Designing a nanobody against a DUF151 domain-containing protein

A proline sits in a short loop between two strands of the target, a DUF151 domain-containing protein. With a threonine on either side, its rigid ring is the landmark of the site examined here.

Target sequence: MDVLIDSIRAVETPTGMVPVVLLAPRDDPESEAVFAIYVGVDEARSIARGQDAVDLPRPFTHDLFLDAIEELGGRVATVAVSDLEEGTYYADLELDTPRTEASLDARPSDAIALAARTGAPIAVDDDLFESESQNRQEFEDLAEIRELMRHE

Starting nanobody (VHH) sequence: QVQLQESGGGLVQTGGSLRLSCKASGRTRRIFEMAWSRQAPGKQREFVASIILQIGFTYYSGSVKGRFTVSRDNAKETVYLQMNDLKPEDSAVYYCAADQLGPGGSSGPAFEYWGRGTQVTVSS

Backbone model:
């Protein structure tokens, strides 16, 4: 299933704040079903910066990573969120390179940060989305991460 | 409804180790964070450790960091507290706690569900 980044929100917990990336179906962006990926604060900031095309005086790690891929003649082809194994999601980072297609095992947060910068398609396995998606309303009252970044 | 059941408490000598377990039952799919707290006689309940079930992030109080490890099982139904290098001041009733996303996706500032506790006694 092709998805897009719907929003990046913050879950307040007794012990702190945990960002969540919400992925909505590309063909139905207003769907009640969203796929939630919980990430660290630094990862959420990187994804948000990628979406906003923020220019920095020095490259962030994900910017440098993309520069390296492109300097070697490659590009990010797709990002696919897959497998719930041992309670953890994985992402396949599909690259087109001059020699061959390559697939790297990546954290979902890193793969999504690259997709946000490149416009590469994001997919979630159909069975995974169906079994693990949550109702959008569960997240609608959470602050959007950019609001919290502005006040820090 | 979520029910939490602690186990693994007991008597251990100073410097020893003990492993606590907390099993969640009921409507567990929306549990977001599970935690351990403790209360010694005459003292306030204090935070010990927690884990964000989905991503495995852990948090520890300063008094236990480096000695205690919180972990989860693959099904995210059980959390563990491995306690090493135990000291008499670690003696307390240890409680499991859980918090979940409520309707509308918000989490409260306090843990919503609590177990009955398990006694840990560290002898000199």
């Amino acid at each position: 299933m092709d998805v897009l980044i719907d929003s990046i929100r913050a879950v307040e917990t007794p012990t702190g704040m945990v960002p969540v990336v919400l992925l909505a179906p590309r063909d139905d962006p207003e769907s009640e079903a969203v796929f939630a990926i919980y990430v660290g604060v630094d990862e959420a900031r990187s994804i948000a910066r990628g979406q906003d095309a923020v220019d920095l005086p020095r490259p962030f790690t994900h910017d440098l990573f993309l520069d390296a891929i492109e300097e070697l003649g490659g590009r990010v082809a797709t990002v696919a969120v897959s497998d719930l194994e041992e309670g953890t999601y994985y992402a396949d980072l599909e690259l087109d390179t001059p020699r061959t297609e390559a697939s790297l095992d990546a954290r979902p947060s890193d793969a999504i940060a690259l997709a946000a910068r490149t416009g590469a398609p994001i997919a979630v396995d159909d069975d995974l989305f169906e079994s693990e998606s949550q109702n959008r309303q569960e997240f609608e009252d959470l602050a959007e991460i950019r609001e919290l970044m502005r006040h820090e | 409804q979520v029910q939490l059941q602690e186990s693994g408490g007991g008597l251990v000598q100073t410097g020893g180790s003990l492993r606590l377990s907390c099993k969640a039952s009921g409507r567990t799919r929306r549990i977001f964070e599970m935690a351990w707290s403790r209360q010694a006689p005459g003292k306030q309940r204090e935070f010990v450790a927690s884990i964000i079930l989905q991503i495995g992030f852990t948090y520890y109080s300063g008094s236990v960091k480096g000695r205690f490890t919180v972990s989860r099982d693959n099904a995210k139904e059980t959390v563990y507290l491995q306690m090493n290098d135990l000291k008499p001041e670690d003696s307390a009733v240890y409680y499991c706690a859980a918090d979940q996303l409520g309707p509308g996706g918000s989490s409260g500032p306090a843990f919503e569900y609590w177990g009955r506790g398990t006694q840990v006694t560290v002898s000199s």

Every verdict on binding came from a prediction, and the structures too were computed rather than measured. Each mutant was made from the best design so far, called the baseline, and compared with it. Residues are numbered sequentially along each chain, not by an antibody scheme. The starting nanobody could not be placed reliably on the target.

1. The first mutant modeled was S106T/S107D, in CDR3, and it appeared to impair binding. One serine gained a methyl branch and the other gave way to an acid. Neither design had a dependable pose, so contacts could not explain the result, and the starting sequence remained the baseline.

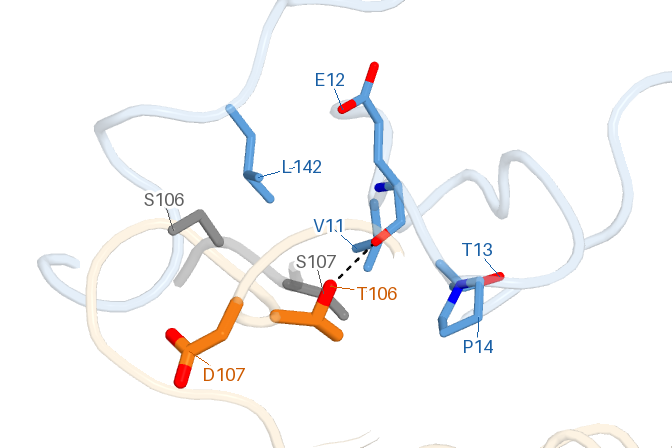
S106T/S107D near target V11, E12, T13, P14 and L142, with old side chains in gray, new ones in orange and target residues in blue. Only one of the repeated predictions is pictured each time, with dashes for its possible hydrogen bonds; some don't hold up in repeat predictions, and the text doesn't count them.

2. With E33I/F111I, the binder's engagement with the target was predicted to weaken. Isoleucine replaced both an acid in CDR1 and an aromatic ring in CDR3. The placement stayed uncertain, leaving no structural explanation, and the pair was dropped.

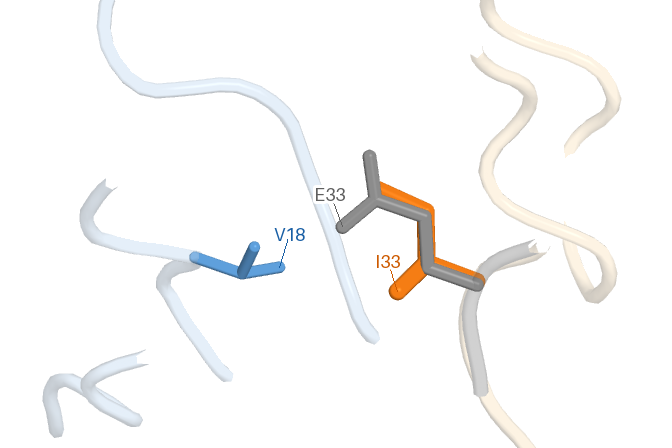
E33I near target V18, with the old binder laid onto the new pose.

3. Relative to the baseline, F57L in CDR2 seemed to favor complex formation in the model. The nanobody now had a defined pose, yet its L57 made no consistent contact with the target. The smaller side chain may have helped indirectly, by letting the loop settle. F57L was carried forward.

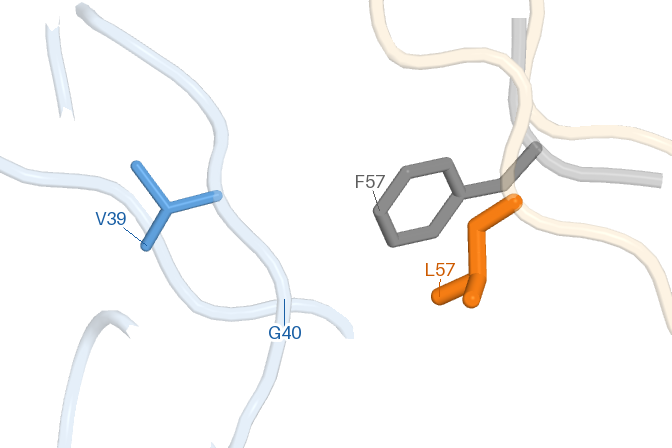
F57L with target V39 and G40.

4. Modeled next was I55W, also in CDR2, and it appeared to impair binding severely. The isoleucine had rested against target Y38 and V39, whereas the tryptophan mutant had no reliable pose. The indole was probably too bulky for that space, and the baseline kept I55.

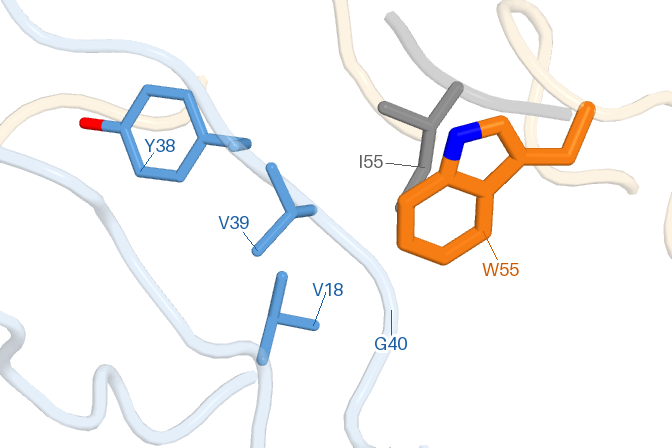
I55W with target V18, Y38, V39 and G40.

5. When the binder took on D99V in CDR3, its predicted engagement was enhanced. Both side chains lay against target P14, but valine plausibly suited the nonpolar ring better than a carboxylate did. Binder Y59 also gained contact with target T15. D99V joined the baseline.

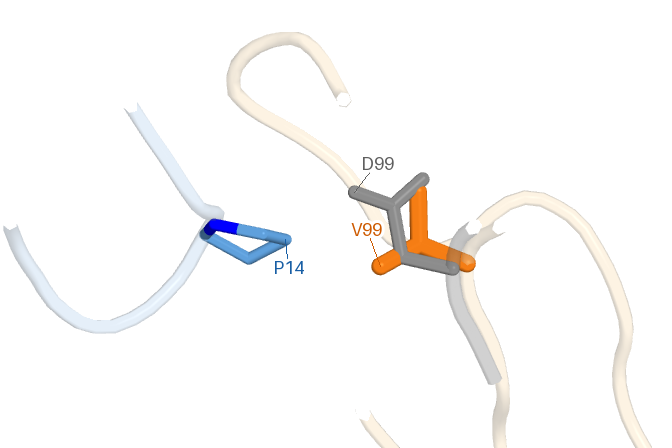
D99V beside target P14.

6. Against that baseline, L101M/S107D in CDR3 was predicted to strongly disfavor complex formation. Binder L101 had leaned on target Y38, and binder S107 had hydrogen-bonded to the backbone of target E12. The mutant could not be placed with confidence and was discarded. An acid near target E12 may have been repelled, though the methionine could also have been responsible.

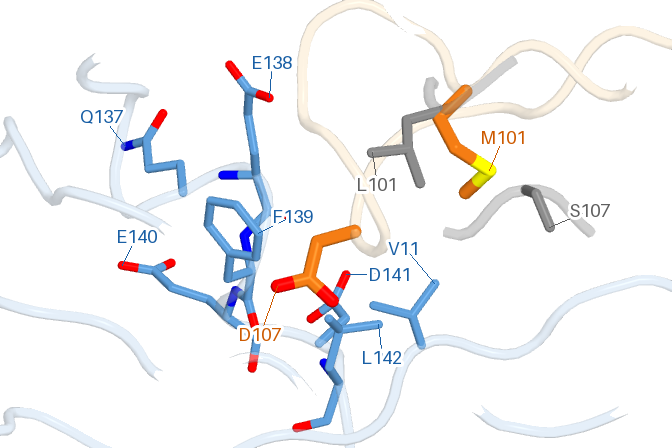
L101M/S107D laid onto the earlier design's pose, with target V11 and Q137 through L142.

7. The model of R29W, in CDR1, pointed to greatly impaired binding. The arginine had formed a salt bridge with E132 on a target helix, and with tryptophan no dependable pose emerged. Losing the charge pair was a likely cause, perhaps compounded by the bulky ring. The binder kept R29.

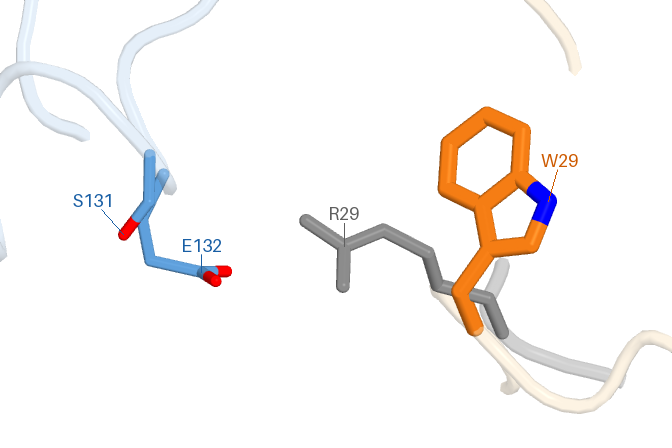
R29W with target S131 and E132.

8. With F32Y/E33L in CDR1, engagement was expected to be much weaker. Binder F32 had nestled against target T13, V18 and Y38, while binder E33 had hydrogen-bonded to target T13 and T15. The pose became uncertain, and the pair was rejected. Leucine cannot accept hydrogen bonds with its side chain, and tyrosine may have pushed a hydroxyl into a snug spot, but the effects could not be separated.

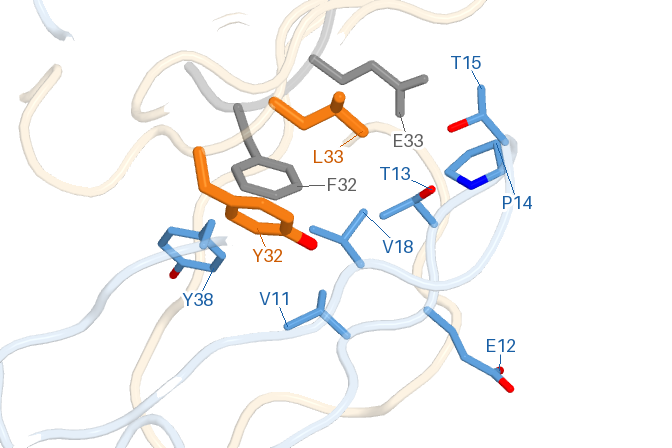
F32Y/E33L with target V11 through T15, V18 and Y38.

9. Compared with the baseline, P109T in CDR3 seemed to leave modeled complex formation about the same. Proline and threonine each only grazed target P14, so there was apparently little to gain or lose. The baseline did not change.

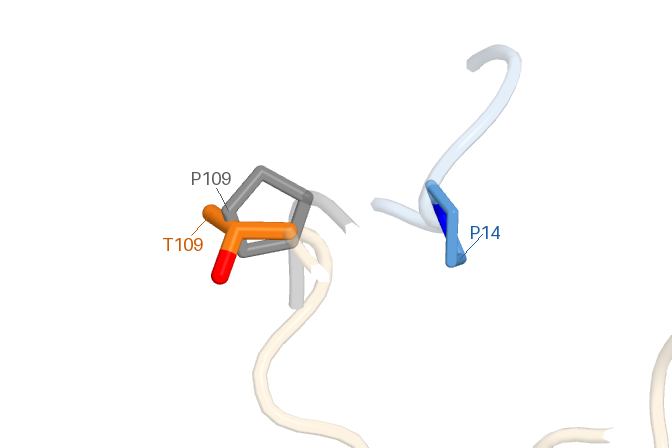
P109T beside target P14.

10. Modeled here was F32L/F111Y, in CDR1 and CDR3, and it appeared to leave binding essentially unaffected. Binder L32 still met target T13 and Y38 but exchanged V18 for V11, while binder Y111 held on to target P14 and lost T15. Elsewhere, binder Q54 gained a hydrogen bond to the backbone of target Y38, and binder L101 shifted from target Y38 to F139. These trades may have cancelled out, and the pair was not adopted.

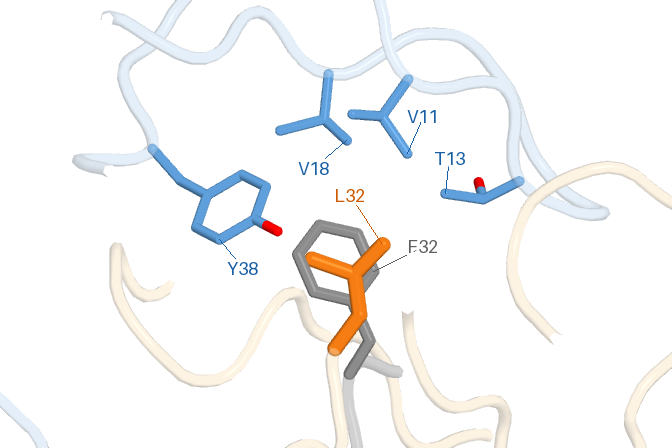
F32L with target V11, T13, V18 and Y38.

11. Once the binder took on S106R/S107P in CDR3, its predicted engagement was greatly enhanced. Binder S106 had merely brushed the target, but arginine lay against target F139 and L142 and hydrogen-bonded to the E138 backbone. Binder P107 gave up the serine's hydrogen bonds to target E12 and rested on target V11. New hydrogen bonds linked binder Q54, Y59 and G105 to target T88, M17 and Y38, respectively. Binder E33 lost its bond to target T13, and binder Y59 and A75 stopped packing against target T15 and E86. Arginine's reach and proline's stiffness may both have helped, and both entered the baseline.

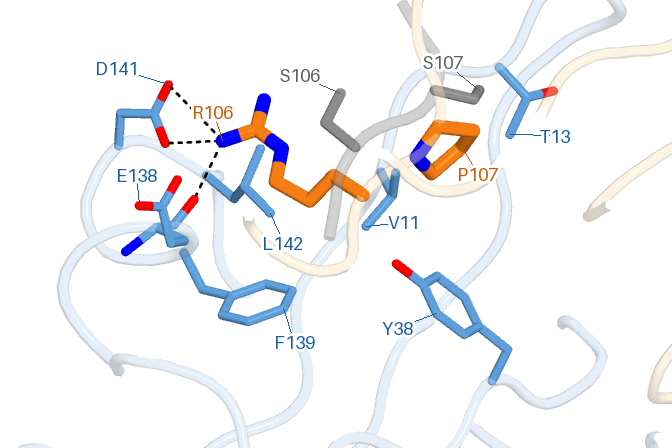
S106R/S107P with target V11, T13, Y38, E138, F139, D141 and L142, the old binder laid onto the new pose.

12. Relative to this baseline, Y59R/P109T, in CDR2 and CDR3, seemed to favor the modeled complex. Binder R59 kept the tyrosine's hydrogen bond to the backbone of target M17, added bonds to the backbone and side chain of T15, and lay along T15 and G16. Binder T109 settled against target E12, where proline had only skimmed T13 and P14. Binder E33 regained its bond to target T13, binder P107 also reached that threonine, and binder Q54 bonded to the backbone of target Y38. The earlier neutral result for P109T suggested a larger role for arginine, although CDR3 had changed since then. Both mutations were kept.

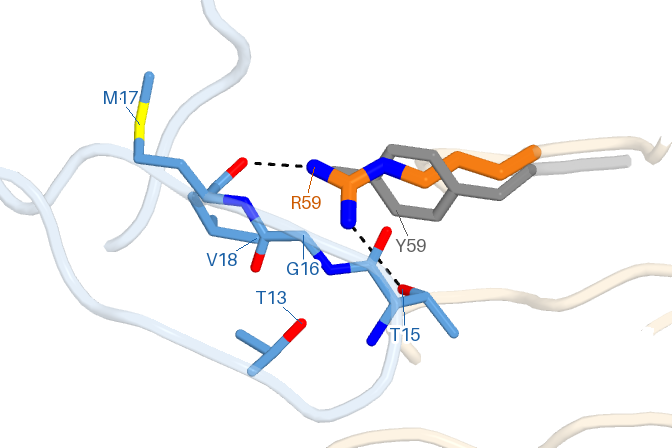
Y59R with target T13, T15, G16, M17 and V18.

13. The double reversion V99D/T109P was modeled in CDR3, and it appeared to impair binding. Binder D99 still met target P14, but binder P109 made only glancing contact with target E12, T13 and P14. Binder F32 and P107 both lost target T13, with the latter gaining target Y38. The result fitted the earlier preference for valine, though the proline may have contributed. The baseline stood.

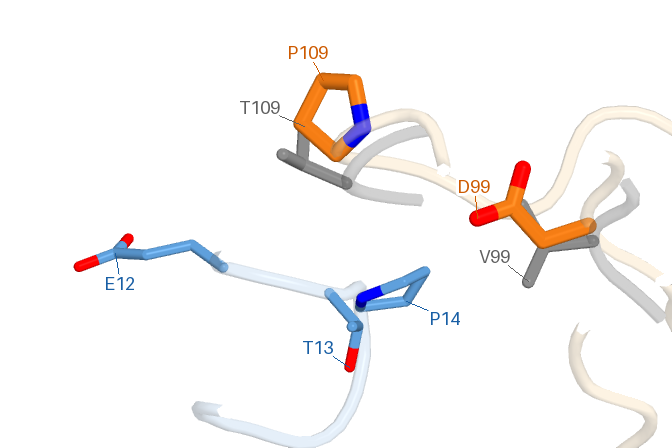
V99D/T109P with target E12, T13 and P14.

14. With R59F/P107V, in CDR2 and CDR3, engagement was predicted to fall sharply. Binder F59 still touched target T15 but lacked arginine's hydrogen bonds, while binder V107 met target V11 and T13 just as proline had. Binder S50 gained a bond to target T15, but binder R106 came away from target F139 and L142. Lost polar contacts, a looser CDR3 or both could have been responsible, and neither mutation was kept.

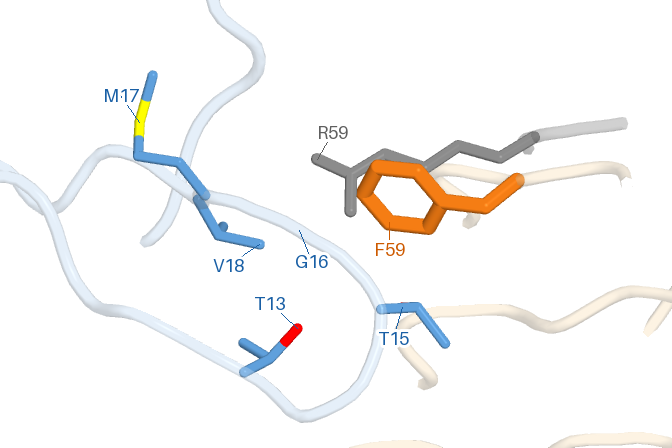
R59F with target T13, T15, G16, M17 and V18.

15. Set against the baseline, R59V/R106W, in CDR2 and CDR3, seemed to strongly disfavor the computed complex. The short valine scarcely reached target T15. Tryptophan covered target V11, F139 and L142, but lacked the bond to the E138 backbone and the salt bridge to D141 that arginine made in the baseline. Binder E33 lost its bond to target T13, while binder N74 gained one to target T88. Nonpolar contact apparently could not replace the arginines' polar interactions, though neither loss was tested alone. The pair was dropped.

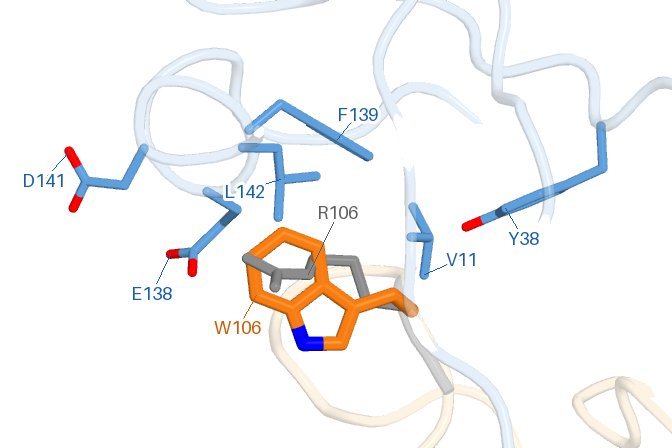
R106W with target V11, Y38, E138, F139, D141 and L142.

The best design overall was mutant 12, carrying F57L/Y59R/D99V/S106R/S107P/P109T. It had a confidently modeled interface and far better predicted binding than the starting nanobody.

Final sequence: QVQLQESGGGLVQTGGSLRLSCKASGRTRRIFEMAWSRQAPGKQREFVASIILQIGLTRYSGSVKGRFTVSRDNAKETVYLQMNDLKPEDSAVYYCAAVQLGPGGRPGTAFEYWGRGTQVTVSS

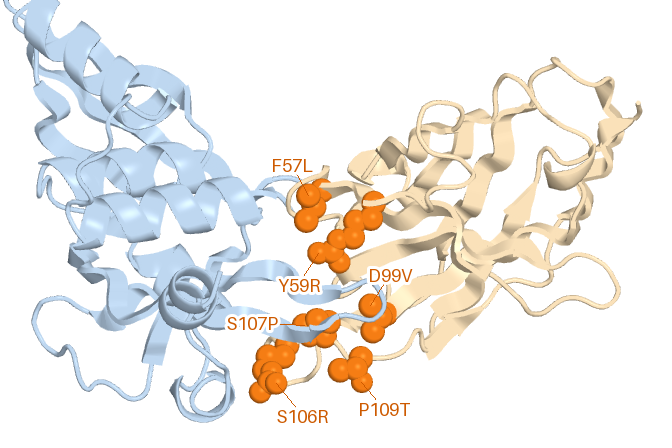
The whole final complex, with the target in pale blue, the binder in pale orange and side chains that differ from the start as orange spheres.

The predictions favored a binder that surrounded the target's proline loop with matching chemistry. Target P14 was met by valine at binder position 99 and an aromatic ring at 111. The loop's threonines and backbone were served by hydrogen bonds from binder E33 and R59. Beside the loop, target Y38 suited hydrophobic residues of moderate size: isoleucine at binder position 55, and phenylalanine at 32, where leucine was tolerated alongside F111Y.

Toward the target's acidic C-terminal region, the models favored arginine, with binder R29 pairing with target E132, and binder R106 pairing with target D141 while lying on F139 and L142. Binder P107 and T109 lined the strand leading into the proline loop, and leucine was preferred to phenylalanine at binder position 57 without any lasting contact.

The predictions argued against tryptophan at binder positions 29 and 55 and aspartate at 99. On the less direct evidence of paired mutations, they also disfavored aspartate at 107 and hydrophobic replacements for binder E33, R59 or R106.